Side-chain substitutions in a nanobody designed against an antibiotic biosynthesis monooxygenase

The target was an antibiotic biosynthesis monooxygenase from Flavobacteriaceae: MIMEIMVKFELSAQENHIENIKVFFEKILQDTRDFDGCTGAQVSRSEQNPDKIVLIEYWESDTHFQKYLDWRKQTGDFNTLGSMLTTDPDIQIFELITTA

The starting nanobody, numbered sequentially along its chain, was: QVQLQESGGGLVQAGGSLRLSCAASGSISSIDGTGWYRQAPGKQRELLASILRNGDTLYADSVKDRFTISRDNAKNTVYLQINSLKPEDTAVYYCNSFTEQPSFTFKRYWGQGTQVTVSS

Here is the predicted structure of the unmutated complex.
């Protein structure tokens, strides 16, 4: 049985680099949404801590997500993102729960 | 392991220029990117510019019209050209290199810093 997942990335941006991160995601997020098995992706900034950014992605399975990660690493985009962060991304994976 | 050594700082009058150098040694083939930071007394360290393995560069908005980052791979050295210097640019300037590790983590290496002092 394949379980749909939500993936949360919590990112801490370098001061004065929020616009660079915004431009970066504007460039790459459509490729994420178009990747096999992605059902949504959004990036948002915390009102309480403006250097904190949350990326939420939805995937049909963990296998789809892992293939996407391998591809994103090979493009070099992960290094680009990492250069704009103060700490490593915090990545958490959640199985979607259906309560209806 | 990667070691970084900065040089090129000093005292300069406002409007002047300096070129800072960050020479890398050790496991340099593993470096995925190098950045220049600065820290004035009592302030947070701020990232000014980065150059990635593929040659892409990034700049903080506050400096992108005055600072230029570049790399000489034959010398394993990353440069920061700092032009039109102002007294508020006075700080210790540090280089930092990073290597990507498994699980989306990065190992970071810092130099000891070079002082830039801009007199009015």
């Amino acid at each position: 049985m394949i379980m749909e997942i939500m993936v949360k990335f919590e990112l801490s941006a370098q001061e004065n680099h929020i616009e660079n991160i915004k431009v970066f995601f504007e460039k790459i997020l459509q490729d994420t949404r178009d990747f096999d098995g992605c059902t949504g992706a959004q990036v948002s900034r915390s009102e309480q801590n403006p250097d904190k950014i949350v990326l939420i992605e939805y995937w049909e399975s963990d296998t789809h997500f892992q293939k996407y990660l391998d591809w994103r690493k090979q493009t070099g985009d992960f290094n680009t993102l990492g250069s704009m962060l103060t700490t490593d991304p915090d990545i958490q994976i959640f199985e979607l729960i259906t309560t209806a | 392991q990667v070691q970084l050594q900065e040089s090129g700082g000093g005292l300069v009058q406002a409007g002047g220029s300096l070129r800072l150098s960050c020479a890398a040694s050790g496991s340099i083939s593993s470096i995925d990117g190098t950045g220049w930071y600065r820290q004035a007394p009592g302030k947070q360290r701020e990232l000014l510019a980065s150059i990635l393995r593929n040659g892409d560069t990034l700049y903080a908005d506050s400096v992108k019209d005055r600072f230029t980052i570049s790399r000489d791979n034959a010398k394993n050295t990353v440069y920061l050209q700092i032009n039109s210097l102002k007294p508020e640019d006075t700080a210790v300037y540090y280089c930092n290199s990073f290597t990507e590790q498994p699980s989306f983590t990065f190992k970071r290496y810092w130099g000891q810093g070079t002082q830039v002092t801009v007199s009015s």

All structures and binding outcomes below are predictions, computed rather than measured by experiment.

1. The first variant put glutamine in place of Glu100 and leucine in place of Phe104, both in the binder's CDR3 loop. Glu100 had only grazed target Lys73, Phe78 and Asn79, while Phe104 had rested against target Leu69, Phe78 and Ile91. The calculation favored the pair, which became the baseline. Gln100 remained peripheral, Leu104 kept the ring's partners and added target Lys73, and the backbone of binder Pro102 gained a hydrogen bond to that lysine. A smaller hydrophobic side chain may have let the loop settle closer, though neither substitution could be credited alone.

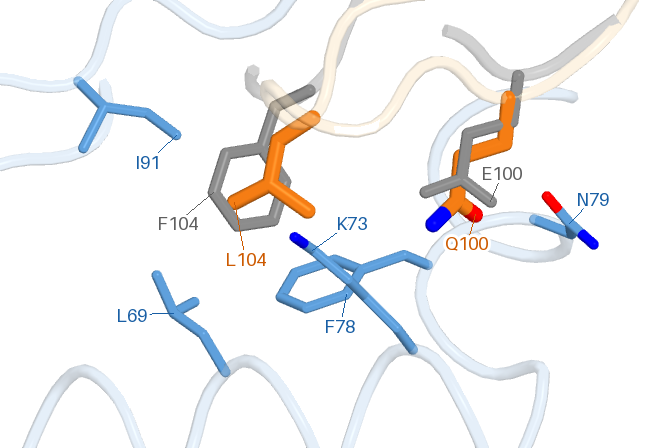
Glutamine in place of Glu100 and leucine in place of Phe104 near target Leu69, Lys73, Phe78, Asn79 and Ile91, with old side chains gray, new ones orange and target residues blue. Here and below, any dashes link polar atoms that lie close in one sampled model; only those that persist from model to model count as bonds in the text.

2. Threonine was tried in place of Leu52 in CDR2, with tryptophan in place of Pro102 in CDR3. The leucine had lain against target Thr80, and the proline had made the backbone bond to target Lys73. The predicted effect was negative. Thr52 touched target Asn79 and Thr80, but Trp102 found no lasting partner, and binder Leu104 parted from target Leu69 and Lys73. Losses around CDR3 perhaps outweighed new contacts elsewhere with target Asn16, Asn20 and Ser83.

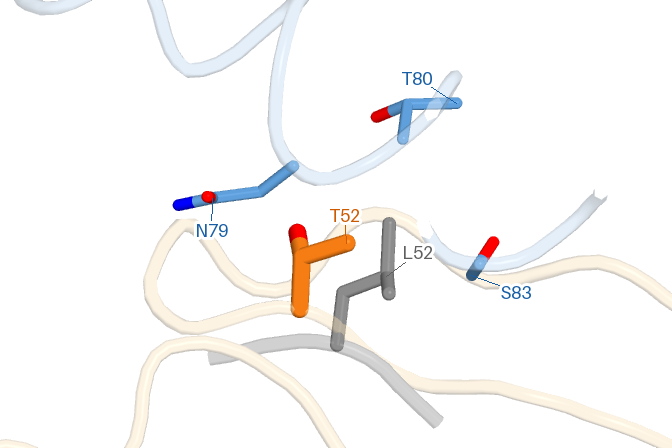
Threonine in place of Leu52, beside target Asn79, Thr80 and Ser83.

3. Proline went in place of Leu52, the binder's contact with Thr80 on a target helix. This variant was strongly disfavored by the calculation. Pro52 only skimmed target Gly76, Asn79 and Thr80, and CDR3 contacts shifted: Pro102 and Leu104 lost target Lys73, while Gln100 gained it and, with Phe106, met target Phe78. Proline has less reach than leucine and restricts the backbone, and either property could have hurt.

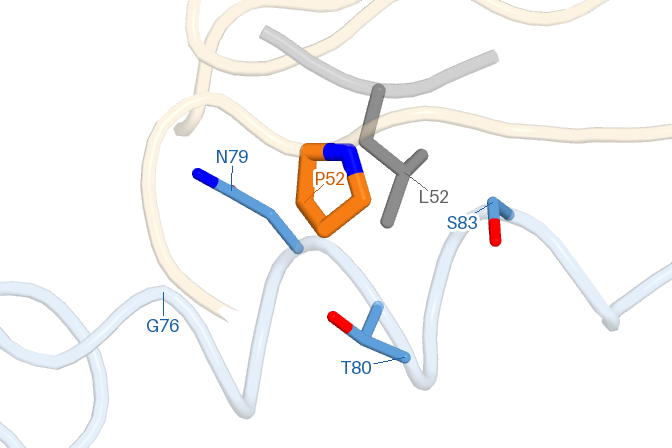
Proline in place of Leu52, with target Gly76, Asn79, Thr80 and Ser83.

4. The binder received arginine in place of Tyr59 in CDR2 and aspartate in place of Leu104. Tyr59 had formed a backbone hydrogen bond to target Asn20, and Leu104 had sat among target Leu69, Lys73, Phe78 and Ile91. The calculation disfavored the combination. Arg59 lost the hydrogen bond, while Asp104 formed a salt bridge with Lys73 and kept Ile91 but gave up Leu69 and Phe78. An ion pair was plausibly poor compensation for uncovering a hydrophobic patch, although the arginine may have shared the blame.

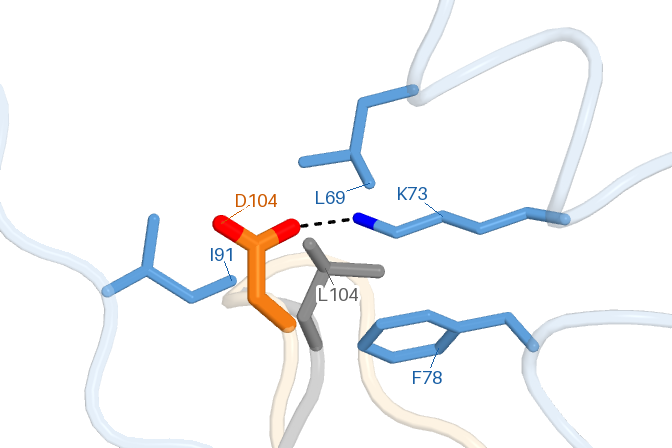
Aspartate in place of Leu104, among target Leu69, Lys73, Phe78 and Ile91.

5. Tyrosine was introduced in place of Ser50, a CDR2 residue that scarcely reached target Ser83. Its predicted effect was negative. The new ring lay against Ser83, and binder Phe106 picked up target Phe78. These added contacts did not explain the result.

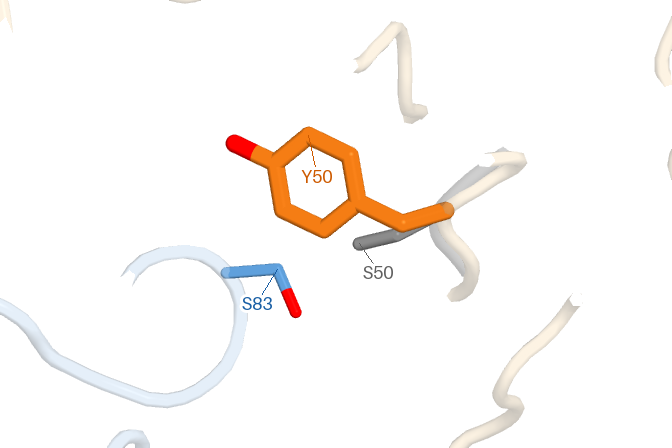
Tyrosine in place of Ser50, next to target Ser83.

6. This variant combined arginine in place of Leu104 with tryptophan in place of Phe106, both in CDR3. Leu104 had covered the target's hydrophobic patch around Phe78, and Phe106 had touched target Gly82 and made a backbone hydrogen bond to target Asp88. Together they were disfavored by the calculation. Arg104 still lay across the patch and hydrogen-bonded to target Gln66, while Trp106 spread onto target Phe78, Asp88 and Pro89 and bonded to Asn79. Binder Pro102, however, lost its bond to target Lys73. A positive charge on a nonpolar surface near that lysine may have cost more than the new contacts returned.

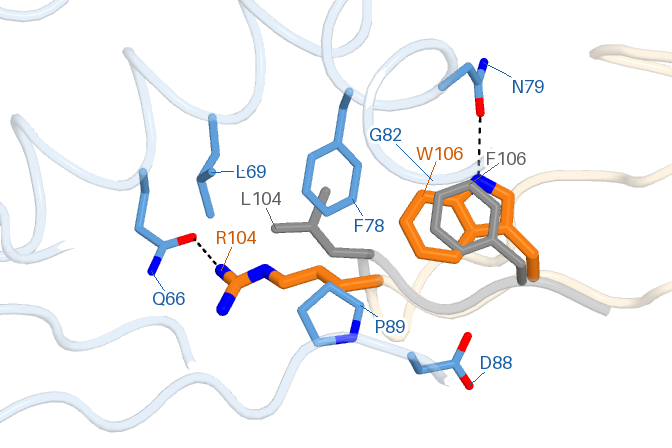
Arginine in place of Leu104 and tryptophan in place of Phe106, with target Gln66, Leu69, Phe78, Asn79, Gly82, Asp88 and Pro89.

7. Tryptophan in place of Phe106, the binder's contact with target Gly82 and Asp88, was then tried alone. The predicted effect was positive, and the variant became the baseline. Trp106 preserved both interactions, extended over target Phe78 and Pro89, and hydrogen-bonded to target Asn79. Indole offers a broad face and an NH donor, which probably suited this partly nonpolar, partly polar site. The result also pointed to Arg104 as the liability in the preceding variant.

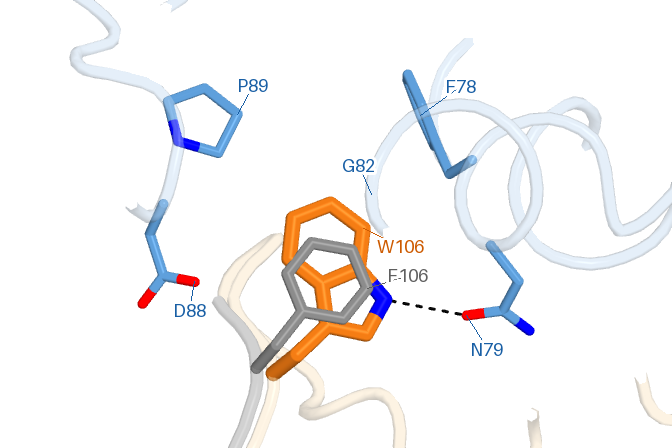
Tryptophan in place of Phe106, amid target Phe78, Asn79, Gly82, Asp88 and Pro89.

8. Methionine stood in place of Phe98, a CDR3 residue that had leaned on target Asn79 and Ser83. The predicted effect was essentially neutral, so the baseline kept phenylalanine. Met98 held both contacts and also reached target Gly82. A flexible hydrophobic chain apparently covered this stretch of helix about as well as a ring.

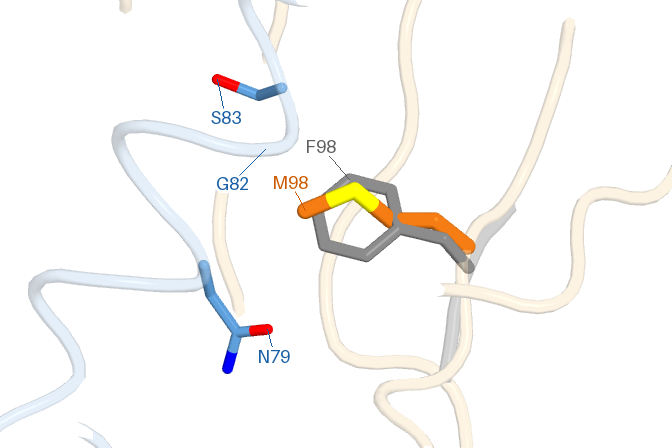
Methionine in place of Phe98, alongside target Asn79, Gly82 and Ser83.

9. Leucine in place of Asp32 in CDR1 was paired with phenylalanine in place of Leu104, restoring the starting residue there. Asp32 had touched target Asn79, and in this baseline Leu104 had met target Lys73, Phe78 and Ile91. The calculation strongly disfavored the pair. Leu32 stayed against Asn79, while Phe104 exchanged Lys73 for target Leu69. Binder Gln100 lost its contact with Asn79, and binder Pro102 its bond to Lys73. CDR3 seemed less well seated, but this variant could not apportion the cause.

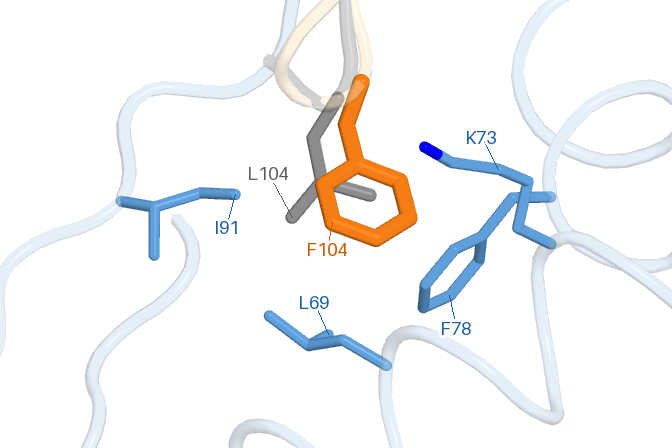
Phenylalanine in place of Leu104, with target Leu69, Lys73, Phe78 and Ile91.

10. Aspartate was put in place of binder Phe98, whose ring had covered target Asn79 and Ser83. The predicted effect was strongly negative, and the nanobody could no longer be placed reliably on the target. Since methionine had been tolerated, the position probably needed nonpolar bulk, which a short, strongly hydrated carboxylate could not supply.

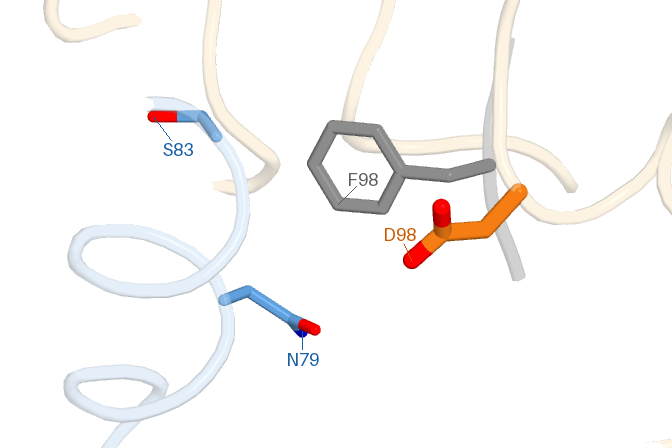
Aspartate in place of Phe98, overlaid on the baseline pose near target Asn79 and Ser83.

11. The next variant carried leucine in place of Asp32 and glutamate in place of Leu104. The aspartate had adjoined target Asn79, and the leucine target Lys73, Phe78 and Ile91. It was heavily disfavored by the calculation, which yielded no trustworthy binding geometry. Every variant with a charge at binder position 104 had now fared poorly, consistent with a preference for a nonpolar residue, though each had also carried a second substitution.

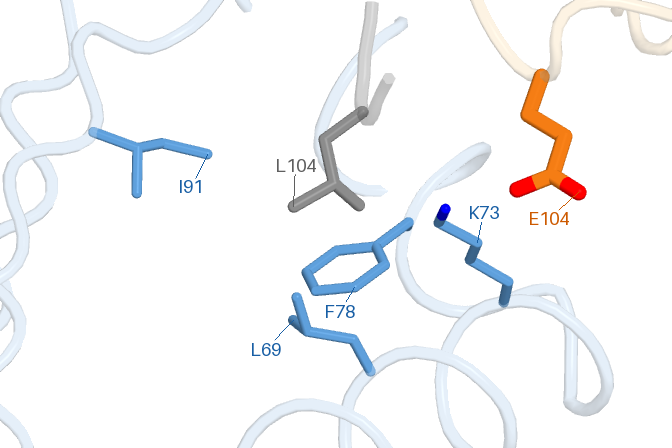
Glutamate in place of Leu104, superimposed on the baseline pose with target Leu69, Lys73, Phe78 and Ile91.

12. Phenylalanine went in place of Leu58 in CDR2, and valine in place of Trp106. Leu58 had rested on target Met84, while Trp106 had spanned target Phe78, Gly82 and Pro89 and bonded to Asn79 and Asp88. A large negative effect was predicted, and the arrangement of the complex became uncertain. Valine lacks the indole's reach and its donor, a likely loss, but the larger ring at position 58 could also have contributed.

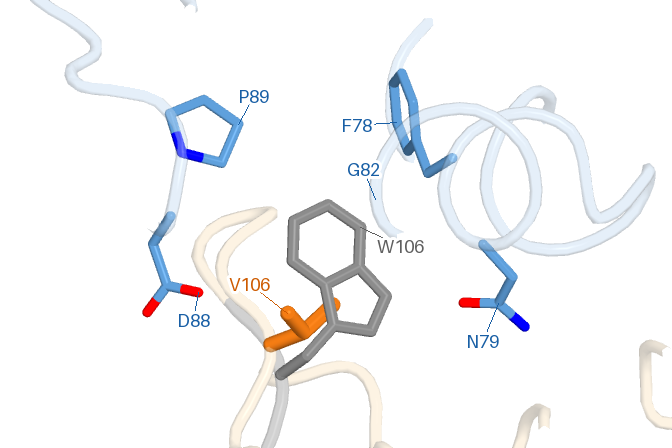
Valine in place of Trp106, with target Phe78, Asn79, Gly82, Asp88 and Pro89.

13. Leucine in place of Asp32, the CDR1 neighbor of target Asn79, was examined by itself. The calculation disfavored it. Leu32 still touched Asn79 and binder Trp106 gained packing against target Asp88, but binder Gln100 and Pro102 again lost their links to Asn79 and target Lys73, respectively. The aspartate may therefore have helped to position CDR3. The penalty was milder than in variants 9 and 11, suggesting that phenylalanine and glutamate at position 104 had each done further harm.

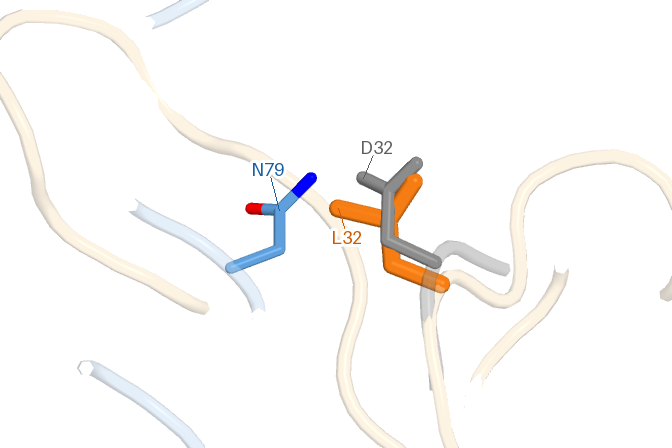
Leucine in place of Asp32, beside target Asn79.

14. Two CDR2 substitutions came together, proline in place of Ser50 and glycine in place of Tyr59. Ser50 had lightly brushed target Ser83, and Tyr59 had made its backbone bond to target Asn20. The predicted effect was sharply negative, with no dependable model of the complex. Proline and glycine both tend to destabilize β-strands, so either might have weakened the structure supporting the loop.

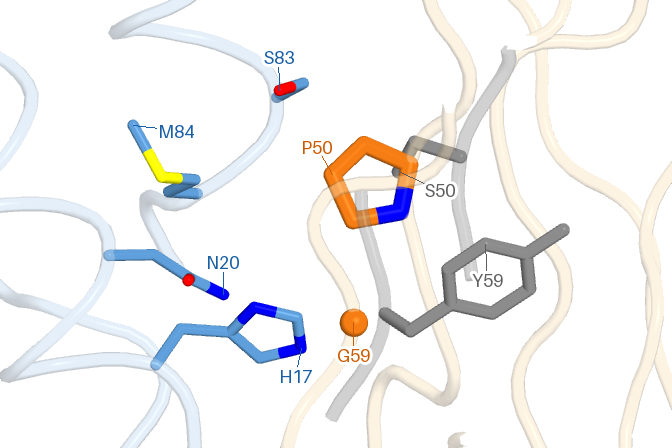
Proline in place of Ser50 and glycine in place of Tyr59, laid onto the baseline pose near target His17, Asn20, Ser83 and Met84.

15. Tyrosine in place of Leu58 accompanied threonine in place of Arg108 in CDR3. Leu58 had contacted target Met84, and Arg108 had hydrogen-bonded to the backbone of target Gly82. This pair was strongly disfavored by the calculation, and no convincing placement emerged. Threonine was probably too short to reproduce the arginine's bond. Both variants with an aromatic residue at position 58 had also fared badly, but neither isolated its effect.

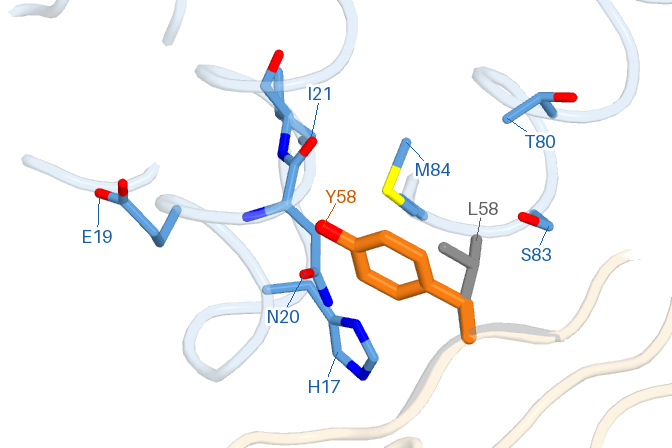
Tyrosine in place of Leu58, overlaid on the baseline pose with target residues including His17, Asn20, Thr80, Ser83 and Met84.

16. Glutamine was set in place of Ser50, at the fringe of target Ser83, and serine in place of Tyr59, the backbone partner of target Asn20. The predicted effect was negative. Gln50 pressed against Ser83 and hydrogen-bonded to its backbone, and Ser59 kept the bond to Asn20, so the contacts offered no clear explanation. As with Tyr50, a larger residue at position 50 had added contact without yielding a better variant.

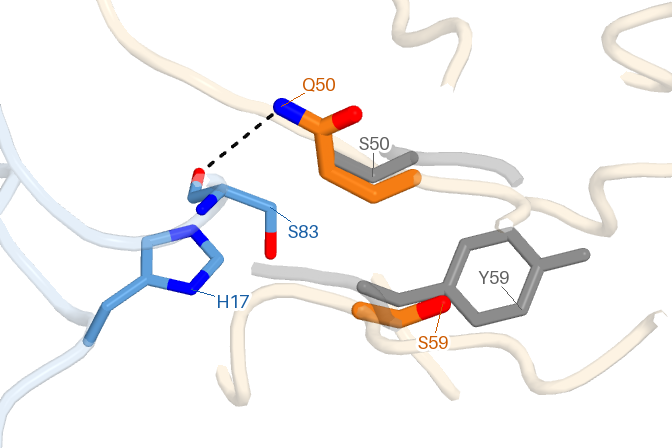
Glutamine in place of Ser50 and serine in place of Tyr59, with target His17 and Ser83.

17. Glutamine was tried in place of Pro102, whose backbone had linked CDR3 to target Lys73. The calculation favored this variant, and it became the baseline. Gln102 itself hardly touched the lysine, but its neighbors gained: Gln100 hydrogen-bonded to target Asn79, Ser103 met target Phe78, and Trp106 packed against target Asp88. Removing the proline's constraint perhaps let the loop fit the target more closely, repaying the lost bond. Tryptophan here had brought no such gains in variant 2, though it was bulkier and came with another substitution on an earlier baseline.

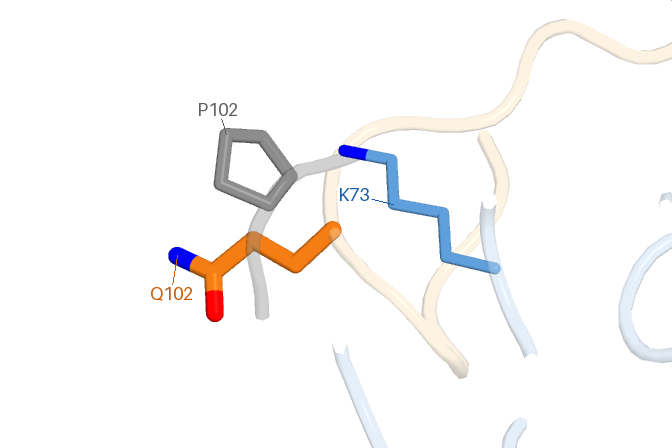
Glutamine in place of Pro102, near target Lys73.

18. Phenylalanine in place of Tyr59 removed the hydroxyl from the CDR2 residue bonded to target Asn20. The calculation was roughly indifferent, and tyrosine was retained. Phe59 preserved the backbone bond, although Ala60 in the binder's framework lost touch with target His17. The hydroxyl appeared to contribute little.

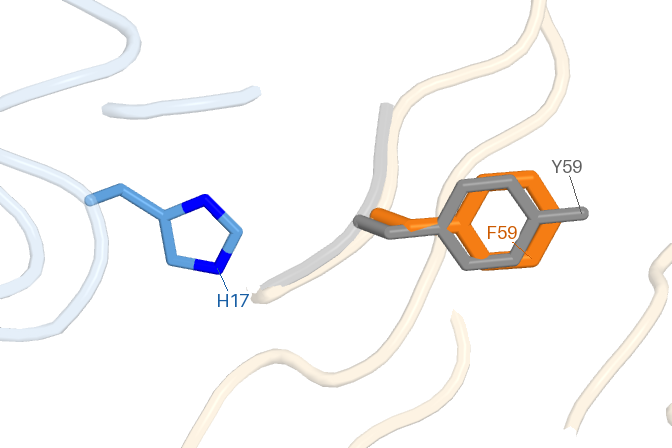
Phenylalanine in place of Tyr59, near target His17.

The best design overall was variant 17, which carried Gln100, Gln102, Leu104 and Trp106, all in CDR3. The calculation strongly favored it over the starting nanobody, and its interface was modelled with confidence. Its sequence was: QVQLQESGGGLVQAGGSLRLSCAASGSISSIDGTGWYRQAPGKQRELLASILRNGDTLYADSVKDRFTISRDNAKNTVYLQINSLKPEDTAVYYCNSFTQQQSLTWKRYWGQGTQVTVSS

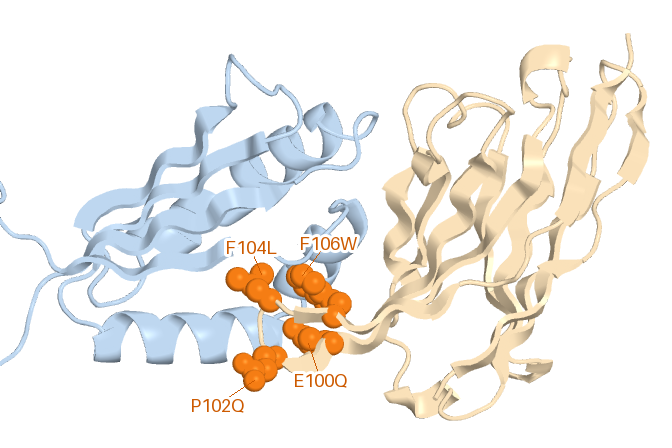
The whole final complex, with the target pale blue, the binder pale orange and side chains that differ from the start as orange spheres.

The predictions favored a binder whose CDR3 covered the target's nonpolar surface around Phe78 and hydrogen-bonded along its edge. Leucine served best at position 104, finally contacting target Phe9, Phe78, Pro89 and Ile91. Tryptophan at 106 combined broad packing with a bond to target Asn79, which binder Gln100 also engaged. Glutamine was preferred to proline at 102, and position 98 called for a sizeable hydrophobic residue, phenylalanine or methionine.

Around this core, the favored design kept Asp32 against target Asn79, Leu52 and Leu58 against target Thr80 and Met84, and Arg108 bonded to the backbone of target Gly82. It retained a small serine at 50 and accepted tyrosine or phenylalanine at 59. Its framework residues Tyr37, Glu46, Leu47 and Ala60 engaged target Gln14, Asn16 and His17 but were never varied. The predictions argued directly against leucine at 32, tyrosine at 50, proline at 52 and aspartate at 98. Paired substitutions also cautioned against charge at 104 and, less certainly, against shortening 106 or 108 or enlarging 58, and showed that an added salt bridge or hydrogen bond was no guarantee of better predicted binding.